The target was a RelE/StbE family addiction module toxin from Bacilli, possibly a single domain of it: MNEYRIEVSESAQNDLREIVRYIQTDLTSPGTAEHFLDGIEKMLEQLAFMPQKFQYVRDDYLASKEYRYTRYKSYLIFYTVDDNHHFVYIHRILNSSRQWEYLI

The starting design was a 94-residue minibinder: SRELALFEGFFEEGERLRRLIREAMEELRSRSRSREREREREREREREIERALERFEESYEELESSGGASASLAAPIYRSIRRSYRAYALLAAQ

Structure prediction before any mutation:
């Protein structure tokens, strides 16, 4: 099995915590927060097996640095792939409505 | 739910440990003089970090045993913070 290791940046760790707290507290929907975590986990599993499945970001500079993204509901998962060391680096997990070009 | 509470607690312990490590590494990198007072502070920091690491390890074990999707997401976060601790331990040994 050609599985890549998933690595998560400190920023992406904070993104996850903030999204969960927002859904659980501000939207008062802990069941939705649990589904979000389940969905993110399954997306990361897909990246571990097929990290080059999704497209480069549509920003010239970030694409030149080989940043890729995938979507889960309204959230974008930004990542890069290190084929030499077999890992996927998750940079950010952000709502698609944000100006993410400046946050990555 | 219990899973969400364990997940939030894991982040809290991880952030506490990361903050302590960052502060200790700043102090170690700035040391250019050996003074007894500075060495005493470093030992006190080491004890704080060891206690925070123990709490972090316990929090991770508890979250992992819960079996939810958050346990799978916690693994790379755990590894990230363990790497920071290792870097600190190497620097502190100098």
């Amino acid at each position: 099995m050609n599985e890549y290791r998933i690595e998560v940046s400190e920023s992406a760790q904070n993104d996850l915590r903030e999204i969960v707290r927002y859904i659980q507290t501000d939207l008062t929907s802990p069941g939705t927060a649990e589904h979000f975590l389940d969905g993110i986990e399954k997306m990361l599993e897909q990246l571990a097996f097929m990290p080059q499945k999704f497209q480069y970001v549509r920003d010239d500079y970030l694409a030149s640095k080989e940043y890729r993204y995938t979507r889960y509901k309204s959230y974008l998962i930004f990542y890069t792939v290190d084929d030499n060391h077999h890992f996927v680096y998750i940079h950010r997990i952000l709502n698609s409505s944000r100006q993410w070009e400046y946050l990555i | 739910s219990r899973e969400l509470a364990l997940f939030e607690g894991f982040f809290e312990e991880g952030e506490r440990l990361r903050r302590l490590i960052r502060e200790a590494m700043e102090e170690l990198r700035s040391r250019s003089r050996s003074r007894e007072r500075e060495r005493e502070r470093e030992r006190e920091r080491e004890r704080e970090i060891e206690r925070a690491l123990e709490r972090f390890e316990e929090s991770y074990e508890e979250l992992e045993s819960s079996g939810g999707a958050s346990a799978s997401l916690a693994a790379p976060i755990y590894r990230s913070i363990r790497r920071s601790y290792r870097a600190y331990a190497l620097l502190a040994a100098q």

The site combined a target strand, R5 to V8, with helical stretches from E10 to Q24 and from A33 to E45. It offered a mixture of hydrophobic, polar and charged side chains to a binder made of three helices. All structures and outcomes described here were computed, and none was measured in an experiment.

The first mutant, R18N/A69R, was predicted to be very helpful. The starting design had no reliable placement on the target, whereas this one docked. In binder helix 1, N18 rested against target E10 and hydrogen-bonded to target Q13, while R69 in a binder loop lay against target D38. Both are reasonable pairings on a polar surface, but their contributions could not be separated. The double mutant became the baseline, the design on which further mutations were made.

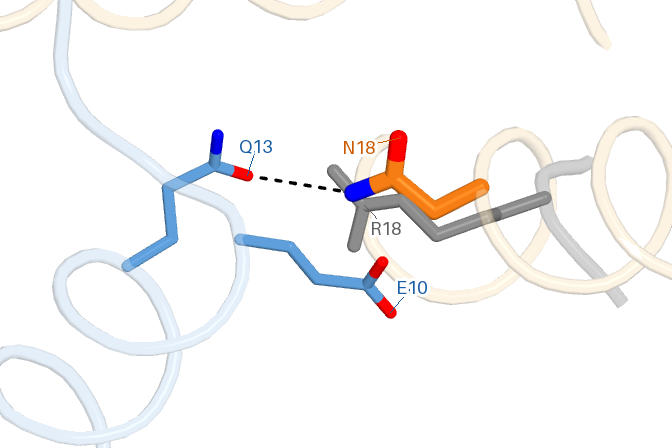
R18N is shown with target E10 and Q13, with the old side chain in gray, the new one in orange and the target residues in blue. These views use one predicted model apiece and draw its polar contacts as dashes; the text goes by what most predictions agree on, which may be fewer bonds.

S72R, early in binder helix 3, was helpful in the prediction and was carried forward. The serine had hydrogen-bonded to target E41. The arginine lay along that residue and formed salt bridges with target E41 and E45. Its reach and charge probably outweighed the nearby positive charge of target K42 and the loss of contacts from binder L4, S70 and P76 to target P30, D38 and V8, respectively.

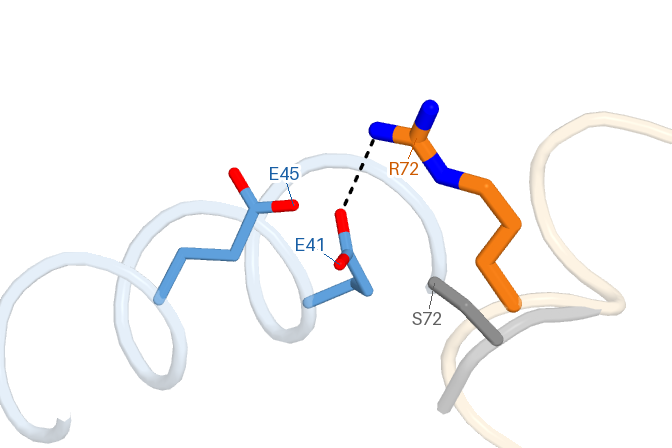
S72R is shown with target E41 and E45.

E15S/L73K was predicted to be severely harmful, leaving no dependable binding mode. In the baseline, binder E15 formed a salt bridge with target R17, and binder L73 sat among target L16, L37, I40 and E41. Putting a charge into that largely hydrophobic patch was a likely cause, although the salt bridge was removed at the same time.

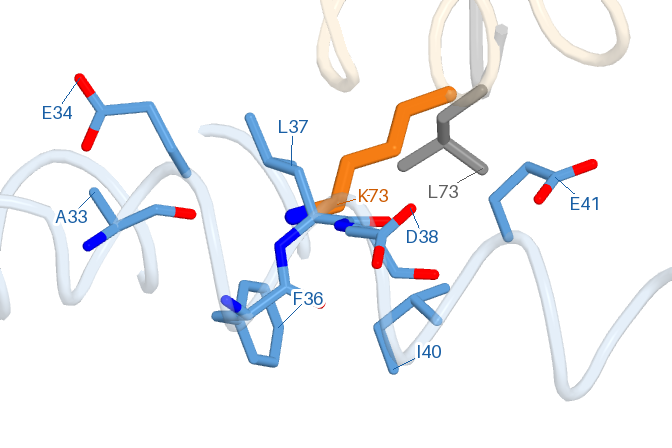
L73K is overlaid on the baseline pose, with target A33, E34, F36, L37, D38, I40 and E41.

The prediction for E3Y/I77L was also strongly harmful, and the binder could no longer be placed with confidence. Binder E3 had only grazed target E34, while binder I77 had packed against target V8 and Q13. Leucine keeps the hydrophobicity of isoleucine but moves its branch point, and tyrosine adds bulk near the binder's N terminus. The contacts did not reveal which mattered.

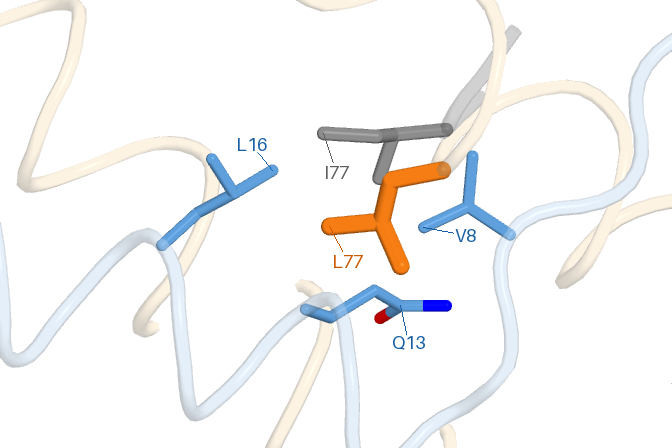
I77L is overlaid on the baseline pose, with target V8, Q13 and L16.

R69H, in the binder loop, came out as harmful. Arginine and histidine each made only marginal contact with target D38, and the mutant even gained packing from binder L4 to target P30 and a hydrogen bond from binder S80 to target E7. The contacts therefore did not explain the result, though a full positive charge near the acidic target D38 may have been useful.

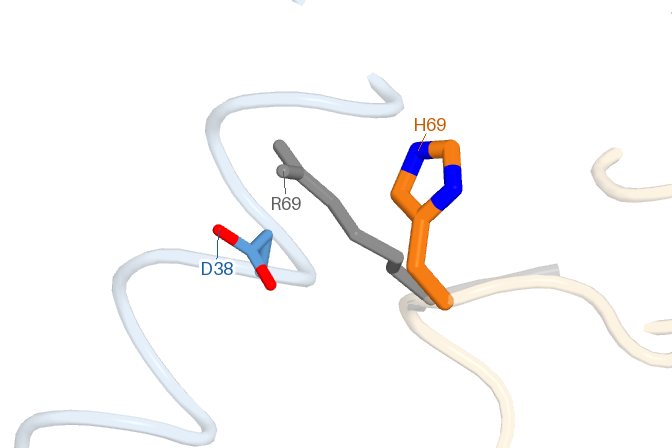
R69H is shown with target D38.

Combining mutations in helices 1 and 3, E8N/I81L was predicted to be harmful. Binder position 8 traded salt bridges with target R17 and R21 for a hydrogen bond to target Q24, and binder L81 scarcely reached target Q13, where the isoleucine had packed. Salt bridges from binder E15 to target R17 and from binder R72 to target E45 also disappeared, so the cost may have been spread over both helices.

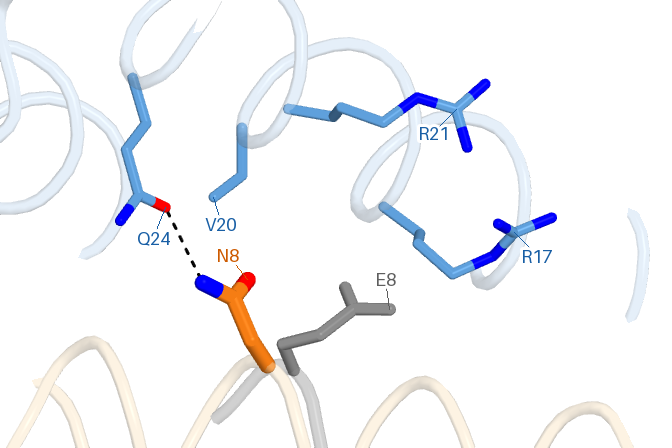
E8N is shown with target R17, V20, R21 and Q24.

E3D/F11K proved very harmful in the model, with no convincing complex remaining. Binder E3 had been peripheral, but binder F11 had lain against target Q13, L16 and R17. A lysine there would replace a hydrophobic ring with a positive charge beside target R17, making it the likelier cause, though it was not tested alone.

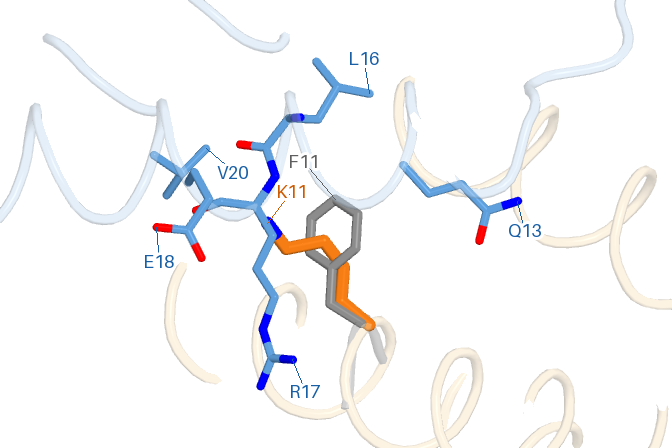
F11K is overlaid on the baseline pose, with target Q13, L16, R17, E18 and V20.

S59A was predicted to be harmless but brought no gain, and was not kept. Neither residue at this position in binder helix 2 made lasting contact with the target. A hydrogen bond appeared between binder S80 and target E7 without shifting the outcome.

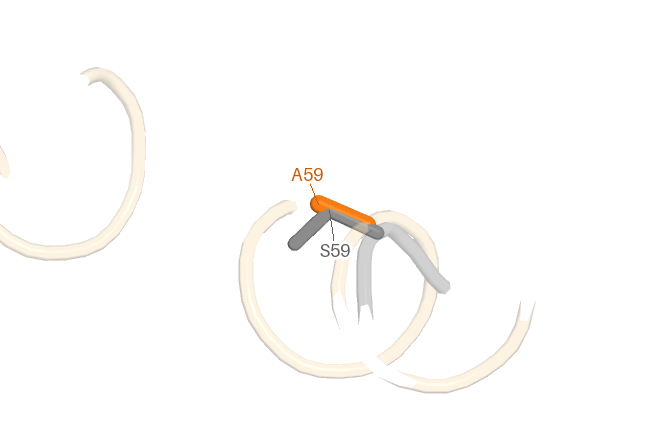
S59A is shown with no target residue close enough to be drawn.

With L73M/S80R, both in helix 3, the predicted effect was severely harmful and the docking became uncertain. Binder L73 had occupied the patch around target L37 and I40, and binder S80 had hydrogen-bonded to the backbone of target V8. Flexible methionine may have fitted the patch less well, or arginine may have been too large so close to the strand.

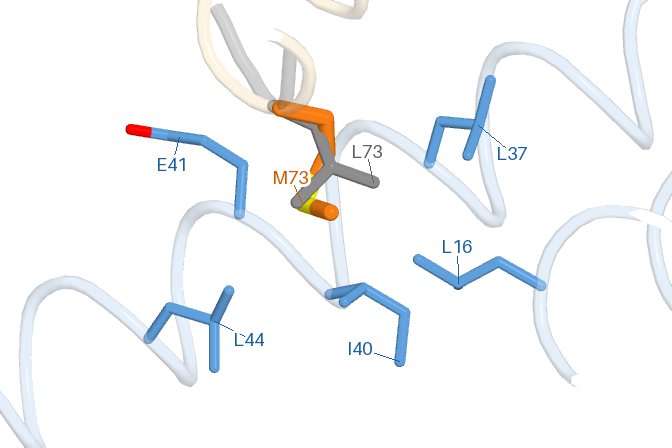
L73M is shown with target L16, L37, I40, E41 and L44.

E3K/R72K was computed to be harmful. Binder K3 gained salt bridges with target D38 and E41, but binder K72 merely lay against target E41 and E45, without the salt bridges that arginine had made. Binder E8 and E15 also lost their pairing with target R17. Positive charge alone may not have been enough at position 72, although K3 could have contributed by shifting helix 1.

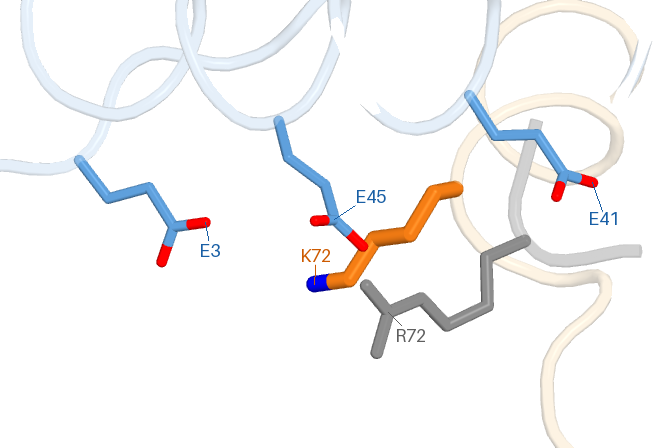
R72K is shown with the old binder overlaid on the new pose, beside target E3, E41 and E45.

Trimming a single carbon with I77V was predicted to be harmful. Binder V77 still touched target V8 and Q13, and binder E8 gained packing against target R17. With the same partners retained, the likeliest inference was that valine filled the space between the target's strand and helix less completely.

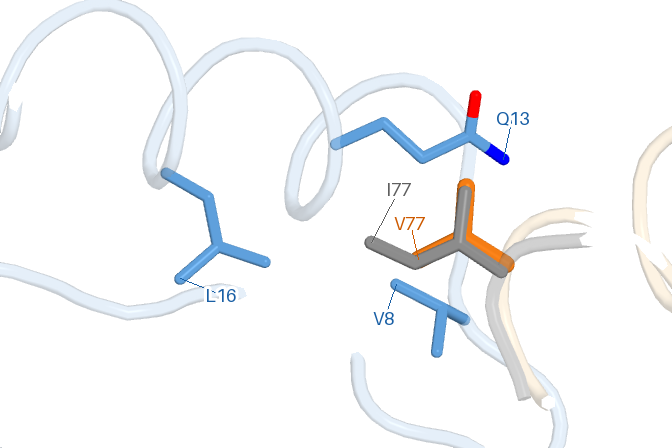
I77V is shown with target V8, Q13 and L16.

E15D/S70N likewise registered as harmful. Binder D15 kept the salt bridge with target R17 but came close to the negative charge of target E10. Binder N70 rested on target L37, as the serine had. Repulsion at position 15 was the more visible drawback, though the pair did not isolate it.

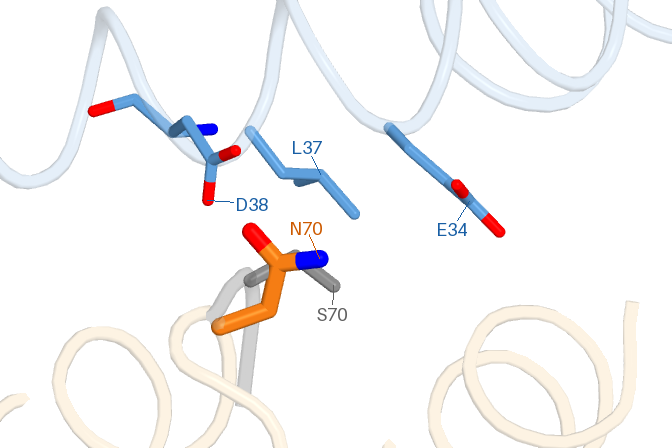
S70N is shown with target E34, L37 and D38.

For I77L/R83K the prediction was very harmful, and no trustworthy pose emerged. Binder R83 had formed a salt bridge with target E7 and lain against target R5 despite their like charges, while binder I77 had contacted target V8 and Q13. This second failure involving I77L cast suspicion on leucine in this baseline, but each time another mutation had accompanied it.

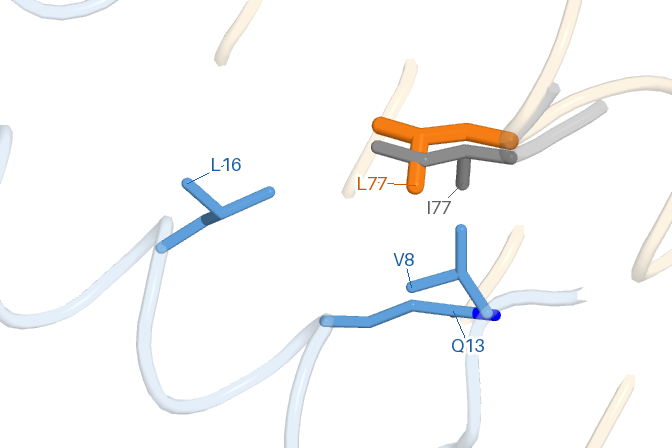
I77L is shown with target V8, Q13 and L16.

F11L/P76I was predicted to be helpful and became the new baseline. Binder L11 stayed against target L16 and R17, giving up the ring's contact with target Q13. Binder I76 kept the proline's contact with target I6 and also reached target L44. Nearby, binder S80 and R83 gained hydrogen bonds to the backbone of target I6, and R83 settled against target E7, although binder E8 lost its salt bridge with target R17. Replacing a proline within helix 3 may have seated it better along the strand, but the credit belonged to the pair.

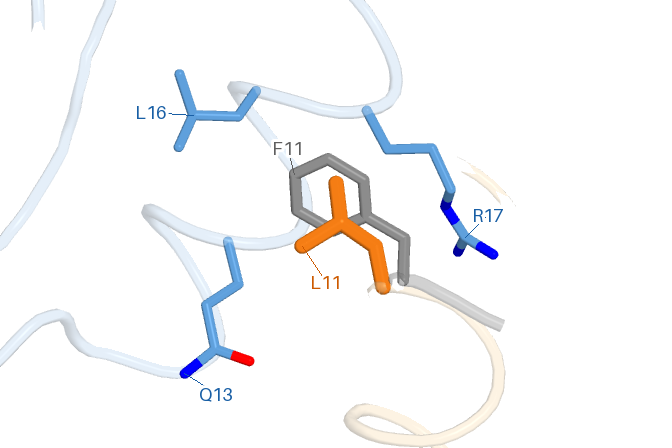
F11L is shown with target Q13, L16 and R17.

L4T/I81Q had a harmful predicted effect. Binder L4 had spanned target Q24, A33 and E34, of which threonine retained only Q24. Binder Q81 only brushed target Q13, and binder S80 exchanged its hydrogen bond to the target I6 backbone for one to target E7. Both mutations replaced a hydrophobic side chain with a polar one, and the reduced packing plausibly explained the decline.

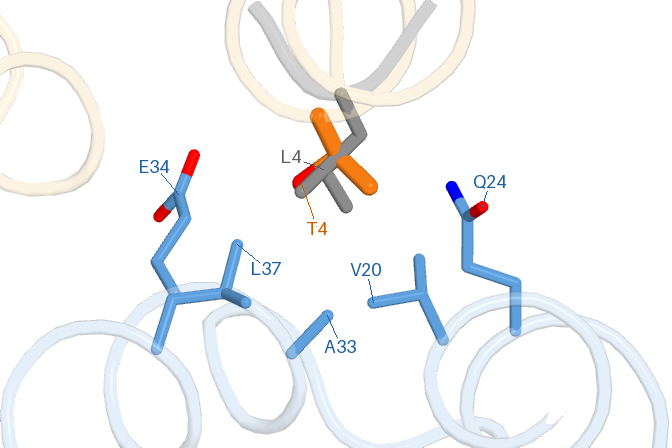
L4T is shown with target V20, Q24, A33, E34 and L37.

E8M/R37S was helpful by prediction, and both mutations joined the baseline. By this stage binder E8 had no salt bridges and only skimmed target R21 and Q24. Methionine packed against target R17, V20 and R21, probably using the nonpolar stems of the arginines as well as the valine. The gain came despite losing the salt bridge from binder E15 to target R17 and the contact from binder L73 to target L16. Binder position 37, in helix 2, had no consistent target contact before or after, so M8 was the likelier contributor, though it was not isolated.

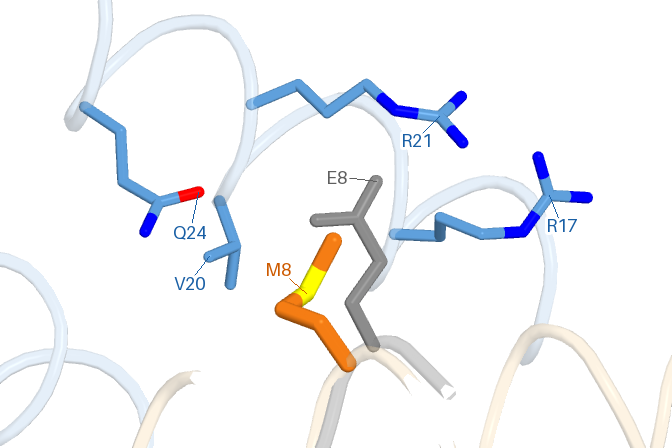
E8M is shown with target R17, V20, R21 and Q24.

A24G/I77L was predicted to be harmless, with no clear benefit, so the baseline stood. Binder position 24 made no stable contact with the target. Binder L77 kept target V8 and switched from target Q13 to L16. The backbone of binder A71 and R72 gained hydrogen bonds to target E41, while the R72 salt bridge to that residue was lost. Leucine was thus tolerated at position 77 here, and its earlier failures may have reflected the partner mutations or the older baseline.

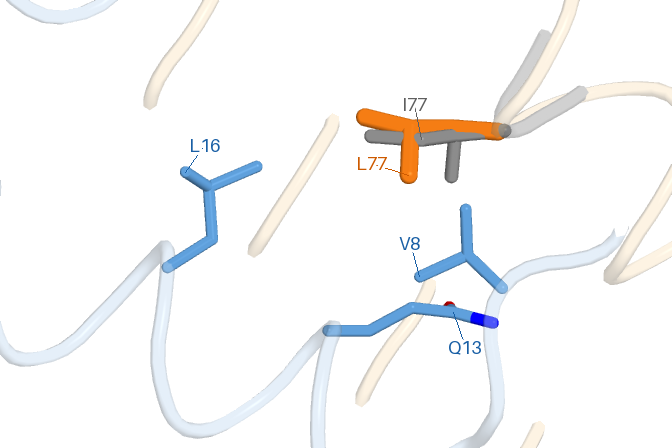
I77L is shown beside target V8, Q13 and L16.

E15H/S30A also came out as harmless, leaving the prediction essentially unchanged, and was not adopted. Binder E15 had rested against target R17, and histidine kept that contact while adding hydrogen bonds to target N14 and R17. Binder position 30 had no persistent partner on the target. Salt bridges appeared from binder E12 to target R17 and from binder R69 to target D38, but the one from binder R72 to target E41 vanished, perhaps offsetting the gains.

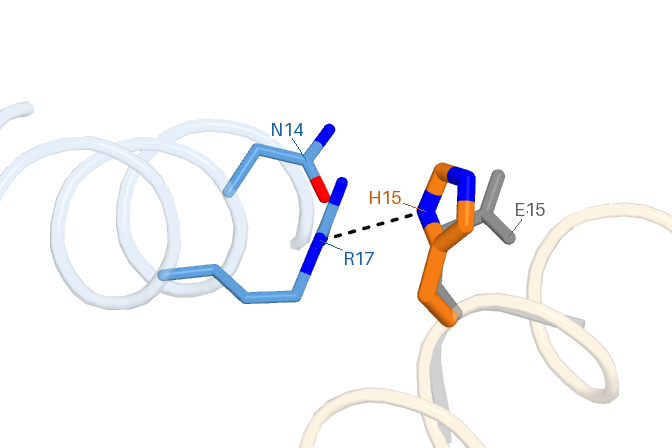
E15H is shown with target N14 and R17.

The best design, E8M/F11L/R18N/R37S/A69R/S72R/P76I, was predicted to be far better than the start and had a confidently modelled interface: SRELALFMGFLEEGERLNRLIREAMEELRSRSRSRESEREREREREREIERALERFEESYEELESSGGRSARLAAIIYRSIRRSYRAYALLAAQ

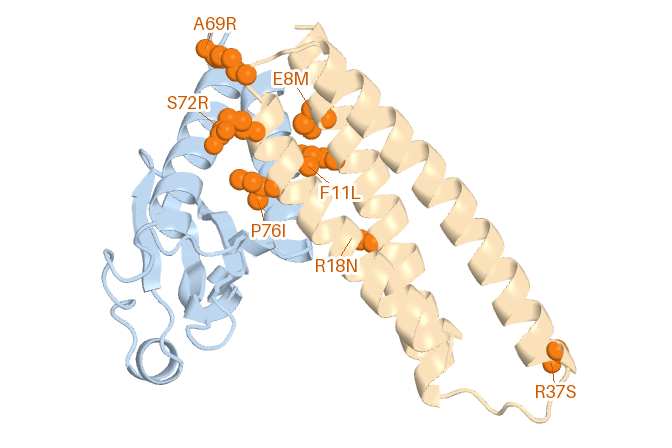
The whole final complex is shown with the target in pale blue, the binder in pale orange and the side chains that differ from the start as orange spheres.

Overall, the predictions favored a hydrophobic face shared between binder helices 1 and 3. On helix 1, binder L4 covered target V20, Q24, A33 and E34, binder F7 met target L37, and binder M8 and L11 lay across target L16, R17, V20 and R21. On helix 3, binder L73 sat against target L37, I40 and E41, binder I76 bridged target I6 and L44, binder I77 met target V8 and Q13, and binder I81 also touched target Q13. These positions suited medium to large nonpolar side chains.

Around that face, the predictions favored well-matched polar groups: arginine at binder position 72 for target E41 and E45, and arginine over histidine at binder position 69. The best design also placed binder N18 at target Q13, the small binder S80 at the target's strand backbone, and binder E12, R22 and R83 opposite target R21, E10 and E7, respectively, though none of these was tested alone.

The clearest things to avoid were valine at binder position 77 and histidine at 69. With less certainty, because the mutations came in pairs, the predictions also disfavored lysine at binder positions 11, 72 or 73, polar replacements at 4 and 81, and a bulky residue at 80. New hydrogen bonds or salt bridges did not by themselves signal improvement, so the safer course was to preserve the hydrophobic face and binder R72 while adding to them.